# Designing a minibinder against Ribonuclease P protein component 2

The target, Ribonuclease P protein component 2: MAEPKILPPSMRPPKRYIVYEVISDTPVIYGELVNAIWTTTMEFLGELGGAEANIWFVHNTYDAKRQAGIIKCRHDSVEKVRAMLALISVVSESKCMVHILGVTGTIKSAKSKYFSSQEKSE

The starting binder: GRPDWLEAFDLLLRRAADNRMVEGYLYANDPALKRAFIERAGAKTFDEAREAVIAAARRRGFTRHRVPEPDPEDPDYDYDNALVFER

Here is the predicted structure of the unmutated complex.
């Protein structure tokens, strides 16, 4: 009740969930994908930019058959993270493209729109 | 041979062979990411890189392109930095 309304209790930087798929000529192993994303993050966003983006892999959502998953990041870093992902063209020795399926404000929406049963095309 | 990134982009185009459209070609206004895109497209200028991407899409039957429609659920999306390639 006696909270200062200048800073609401839930005032945290908003997060966004980037839903992606990896299109590749040979299967991509998740651990190698994660390593490639971190390497690319350091290369193009740098240590500071990567820390500011606050990138997090949503572990329990990776679908190895689809090669699709969810990345969480700060809302003001979405465009940089999308662009960094778009620069990935190889993971280990597999030629690939990271294709963004959509961006959502909650993980529930990301799962329901892109993982529950069907692709977005309906 | 063509640059590795354009070969990767071609994978997306081939997967989308039956689609009416595919969204691709995204960069940020961040200078380092823009330079990286130019380099990885095998180009010397942004316009050259952009035209190479459009030409690759055209060779796969996506002969038109446009800026994506704004998505209210993604207010931070820089729609000037992406293209929708259409048949």
């Amino acid at each position: 009740m006696a909270e200062p309304k200048i800073l609401p209790p839930s005032m945290r930087p908003p997060k966004r969930y980037i839903v992606y798929e990896v299109i590749s000529d040979t299967p991509v192993i998740y651990g190698e994908l994660v390593n490639a994303i971190w390497t690319t993050t350091m290369e193009f966003l740098g240590e500071l930019g990567g820390a500011e983006a606050n990138i997090w892999f949503v572990h329990n959502t990776y679908d190895a058959k689809r090669q699709a998953g969810i990345i969480k990041c700060r809302h003001d870093s979405v465009e940089k993270v999308r662009a960094m992902l778009a620069l990935i063209s190889v993971v280990s020795e597999s030629k690939c493209m990271v294709h963004i399926l959509g961006v959502t404000g909650t993980i529930k929406s990301a799962k329901s729109k892109y993982f529950s049963s069907q692709e977005k095309s309906e | 041979g063509r640059p590795d990134w354009l070969e990767a982009f071609d994978l997306l185009l081939r997967r989308a062979a039956d689609n009416r459209m595919v969204e691709g070609y995204l960069y940020a206004n961040d200078p380092a990411l823009k330079r990286a895109f130019i380099e990885r497209a095998g180009a010397k200028t942004f316009d050259e890189a952009r035209e190479a991407v459009i030409a690759a899409a055209r060779r796969r039957g996506f002969t038109r392109h446009r800026v994506p429609e704004p998505d209210p659920e993604d207010p931070d999306y820089d729609y000037d930095n992406a293209l929708v390639f259409e048949r």

All structures and outcomes here were computed, not measured.

## 1. V67→E

Binder V67 sat in a loop and made no lasting contact with the target. On swapping it for glutamate, predicted binding suffered badly.

The variant could not be placed reliably on the target. The contacts did not explain why, though a charge may have disturbed the binder's own fold.

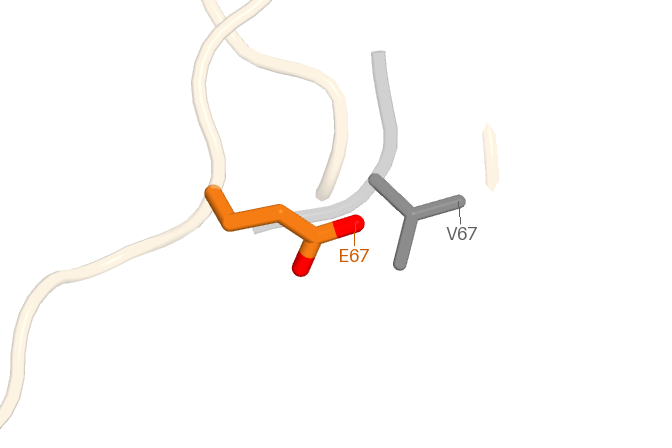
V67→E on the earlier pose, with the old side chain gray and the new one orange; target residues, otherwise blue, are too distant to appear. Only one of the repeated predictions is pictured each time, with dashes for its possible hydrogen bonds; the text counts only contacts that most of the models share.

## 2. L11→K

Binder L11, in the first helix, rested against target I23, S24, K95 and C96. With L11→K, the modelled affinity fell steeply.

No dependable binding arrangement emerged. Lysine probably gave up leucine's snug nonpolar fit while bringing a positive charge near target K95.

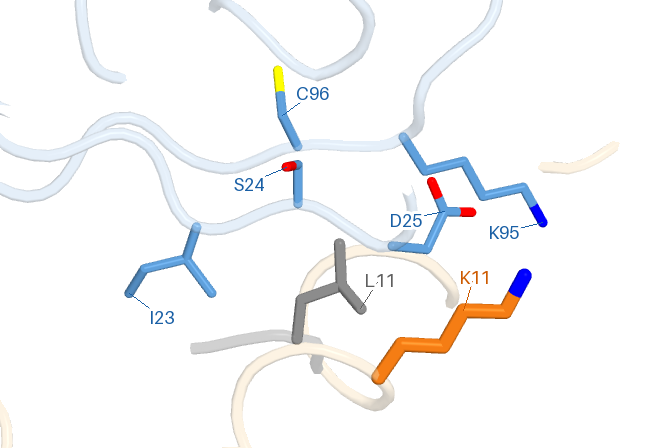
L11→K on the earlier pose, beside target I23, S24, D25, K95 and C96.

## 3. R40→A

In the second helix, binder R40 formed a salt bridge with target E43, leaned on F44 and hydrogen-bonded to the backbone of L87. Carrying R40→A, the design was expected to bind far more weakly than the start.

Its position on the target became uncertain. Alanine has neither arginine's reach nor its charged, hydrogen-donating tip, which likely accounted for the loss.

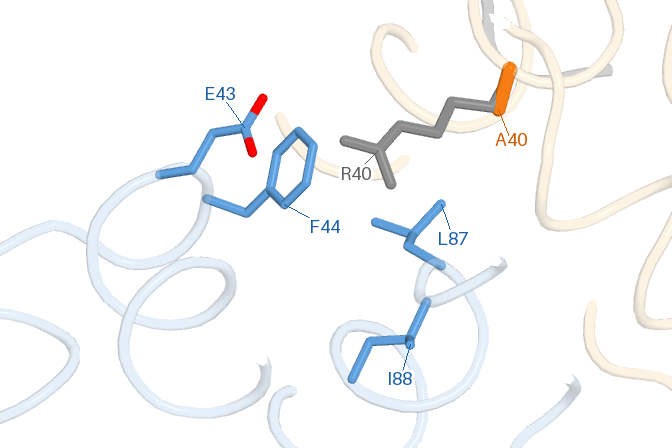
R40→A on the earlier pose, with target E43, F44, L87 and I88.

## 4. F9→L

Binder F9, in the first helix, lay against target M97. The verdict on F9→L was a greatly diminished predicted affinity.

No convincing complex was obtained. Aromatic rings pair well with methionine, and the smaller leucine may have supported that contact, or the helix's own packing, less well.

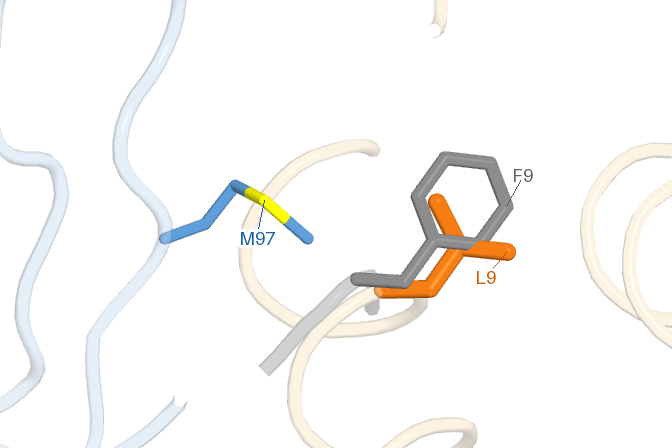
F9→L on the earlier pose, next to target M97.

## 5. R15→E

Binder R15, also in the first helix, paired with the charge of target E21 and touched I23. Once R15→E was made, computed recognition of the target deteriorated sharply.

The variant had no well-defined placement. Reversing the charge presumably turned attraction to target E21 into repulsion.

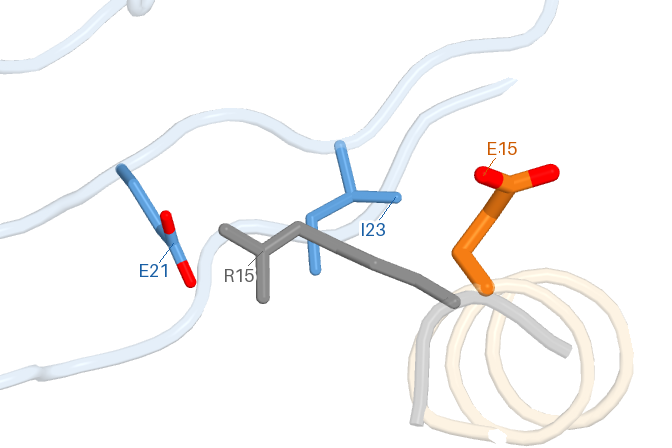
R15→E on the earlier pose, with target E21 and I23.

## 6. L11→P

Proline replaced binder L11, the helical residue contacting target I23, S24, K95 and C96. As for predicted binding, it suffered severely.

No trustworthy pose resulted. As with lysine, leucine's fit was probably lost; proline also lacks the backbone hydrogen donor that sustains a helix.

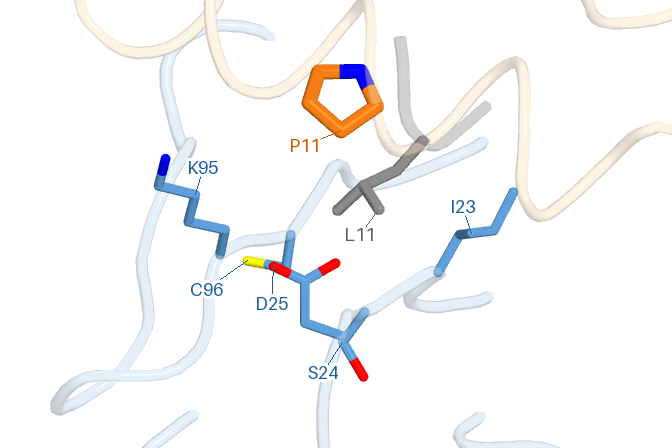
L11→P among target I23, S24, D25, K95 and C96.

## 7. L26→E

Binder L26, in a loop, pressed against target R82. With L26→E, the expected affinity fell a long way, so the start remained the best design so far.

The binding geometry was unresolved. Glutamate beside arginine looks attractive, but leucine may have been covering nonpolar surface, where burying a charge is costly.

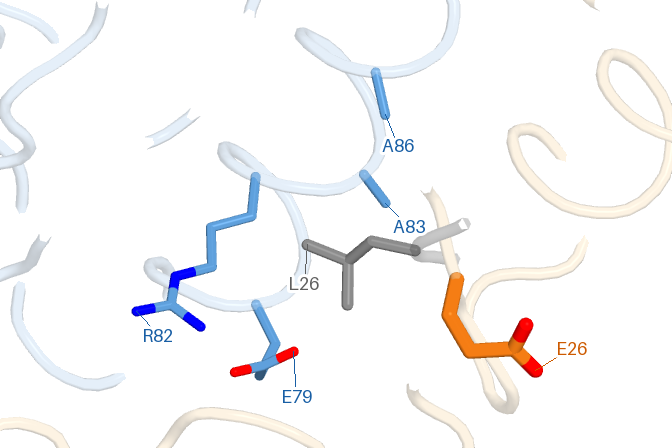
L26→E on the earlier pose, near target E79, R82, A83 and A86.

## 8. D74→N

Binder loop residue D74 made a salt bridge with target R82 and touched V103. Carrying D74→N, the variant was predicted to bind more strongly and became the best design so far.

N74 kept the contact with target V103 but lost the salt bridge. Elsewhere, binder L33 reached target A83, while binder E73 and Y77 gained hydrogen bonds to target S109 and R82, respectively. The neutral amide may have let the loop settle more favorably.

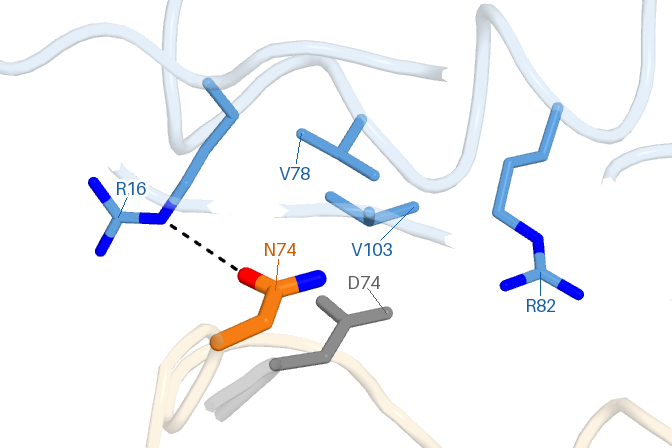
D74→N with target R16, V78, R82 and V103.

## 9. L12→Q

Binder L12, in the first helix, nestled against target I23, M97 and H99. L12→Q left modelled affinity far below that of the best design so far.

Glutamine kept the same neighbors, but its polar amide probably suited this largely nonpolar patch poorly. Target K95 also lost its packing with binder E7 and acquired a like-charged neighbor, binder R14.

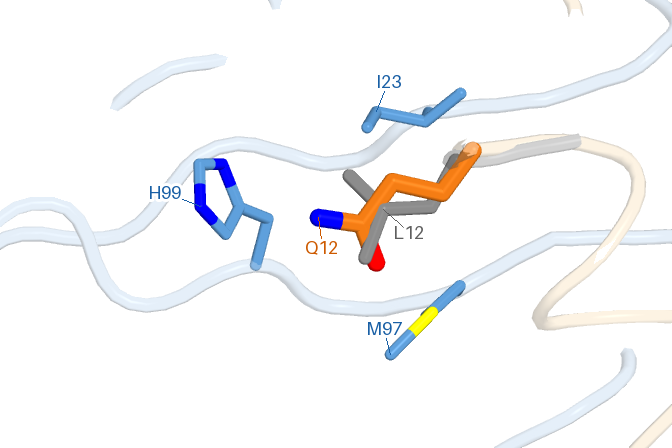
L12→Q against target I23, M97 and H99.

## 10. A28→S

Binder A28, in a loop, only grazed target E79 and A83. When A28→S was made, predicted recognition improved greatly, and the swap was kept alongside D74→N.

The new hydroxyl hydrogen-bonded to target E79, plausibly anchoring the loop with little added bulk. Binder N29 also gained a backbone hydrogen bond with that glutamate, and binder Y25 met target I100, although binder D30 lost its salt bridge to target K80.

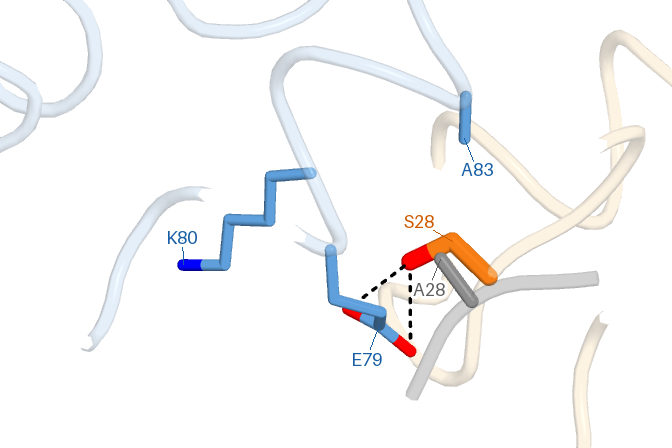
A28→S beside target E79, K80 and A83.

## 11. Y27→S

Binder loop residue Y27 shared a backbone hydrogen bond with target R82. In the case of Y27→S, computed binding suffered.

Serine lost that bond and merely brushed target E79, while binder Y25 parted from target I100. The bulky ring may have held the loop's backbone in position.

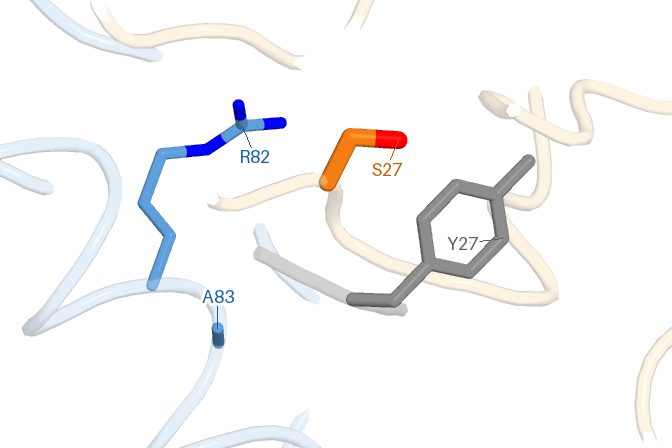
Y27→S near target R82 and A83.

## 12. A82→V

Binder A82 occupied a loop with no persistent target contact. With A82→V, the predicted affinity fell.

Valine scarcely reached target R82, while binder L11 lost contact with target S24, and binder Y25 with target I100. The branched side chain perhaps nudged the binder out of alignment.

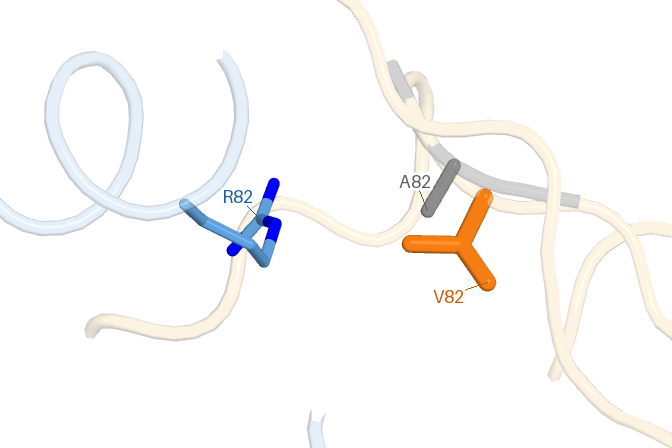
Binder A82→V beside target R82.

## 13. E73→L

Binder E73, in a loop, formed a salt bridge with target K113. Carrying E73→L, the variant was expected to bind about as well as the best design so far, and was not adopted.

Leucine found no steady partner. The lost salt bridge was probably worth little, as is common for charge pairs exposed to water.

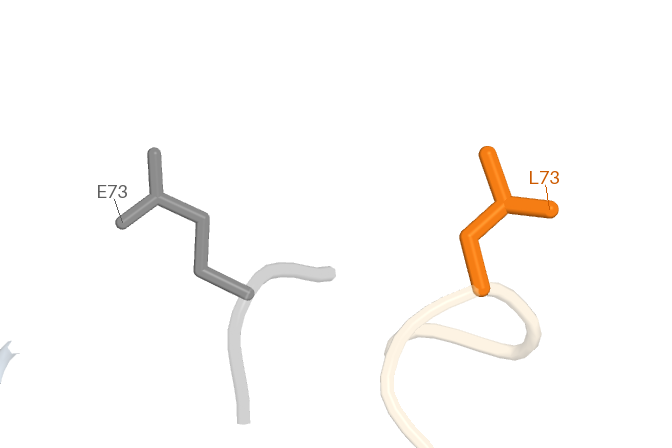
E73→L with the old binder laid onto the new pose and no target residue near enough to draw.

## 14. L11→T

Binder L11 now touched target S24, K95 and C96. The result of L11→T was a much diminished modelled affinity.

Threonine made only glancing contact with target D25, and binder E7 stopped packing against target K95. Together with lysine and proline, it suggested that this position needed leucine's nonpolar bulk and ease in a helix.

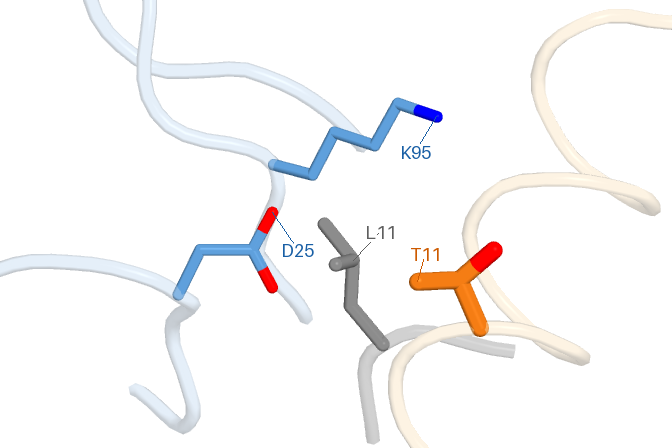
L11→T with the old binder laid onto the new pose, near target D25 and K95.

## 15. F9→L

This swap was repeated on the design carrying D74→N + A28→S, where binder F9 only skimmed target M97. Once F9→L was made, predicted recognition deteriorated.

Leucine skimmed the same residue, but binder E7 and L11 lost packing against target K95 and S24, respectively. Both F9→L variants fitted the idea that the ring helped to seat the first helix.

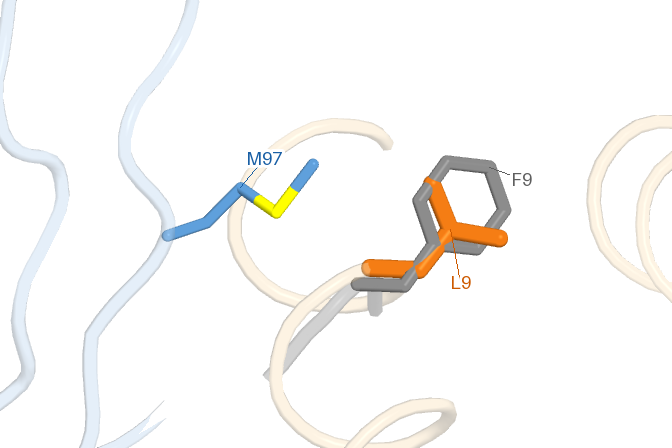
F9→L beside target M97.

## 16. A32→M

Binder A32, in the second helix, lay just within reach of target F44. As for A32→M, computed binding was essentially unaffected, and alanine stayed.

Methionine settled against target F44 and binder E23 gained a salt bridge to target R82, but binder Y25 left target I100. Gains and losses may have cancelled.

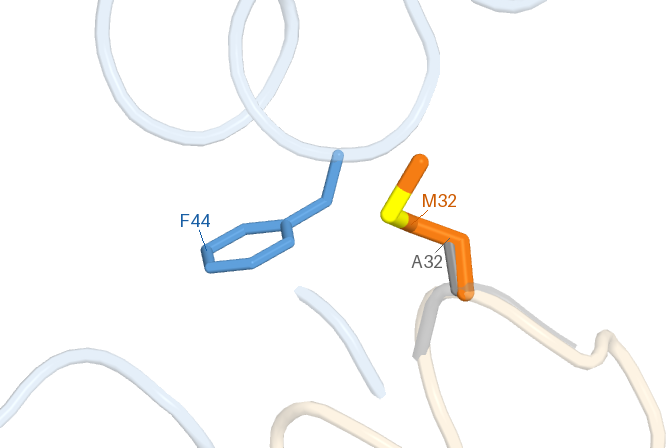
A32→M next to target F44.

## 17. G24→V

Binder G24, in the first strand, had no stable contact with the target. With G24→V, the predicted affinity rose, and the swap was kept.

Valine had no stable contact either, so the benefit was probably indirect: it favors strands and is less flexible than glycine. Elsewhere, binder Y77 met target V103 and binder D78 gained a backbone hydrogen bond with target R82, while some contacts lapsed, including binder L11 with target C96.

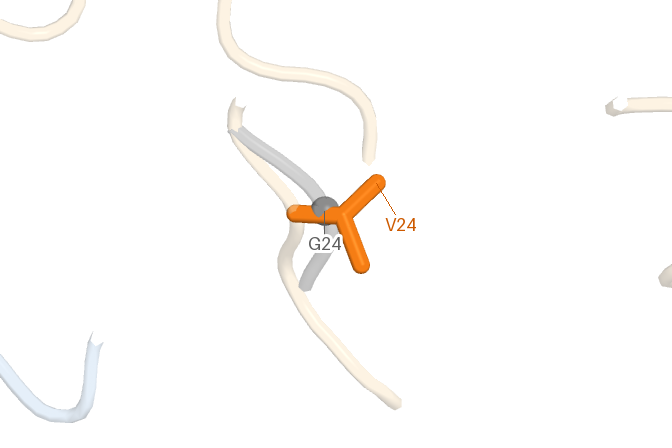
G24→V, with no target residue close enough to show.

## What the target wants from a binder

The best design overall carried D74→N + A28→S + G24→V and was predicted to bind far better than the start, with a confidently modelled interface.

Its sequence: GRPDWLEAFDLLLRRAADNRMVEVYLYSNDPALKRAFIERAGAKTFDEAREAVIAAARRRGFTRHRVPEPDPENPDYDYDNALVFER

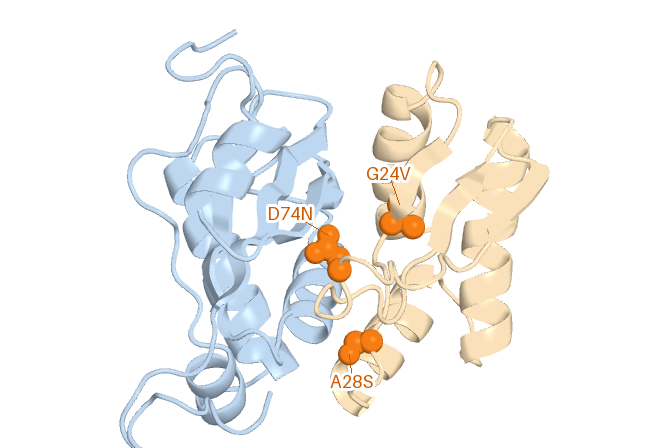
The final complex, with the target pale blue, the binder pale orange and side chains that differ from the start as orange spheres.

The predictions favored nonpolar side chains on the binder's first helix: leucine at 11 against target S24 and K95, leucine at 12 against target I23, M97 and H99, and phenylalanine at 9. They also favored arginine at binder 15, facing target E21, and at binder 40, reaching the backbone of target L87. Binder W5, L33 and A36 covered further nonpolar surface, including target F44 and L87, but were never varied.

Around target E79 and R82, the predictions preferred a small hydrogen-bonding serine at binder 28, neutral asparagine at binder 74, and retention of binder L26 and Y27. Valine at binder 24 seemed to help indirectly, while binder 32 and 73 each tolerated the swap tried.

The predictions argued against polar residues at binder 11 and 12, proline at 11, glutamate at 15, 26 or 67, trimming 27 or 40, and valine at 82. Even positions with no steady target contact could change computed binding in either direction.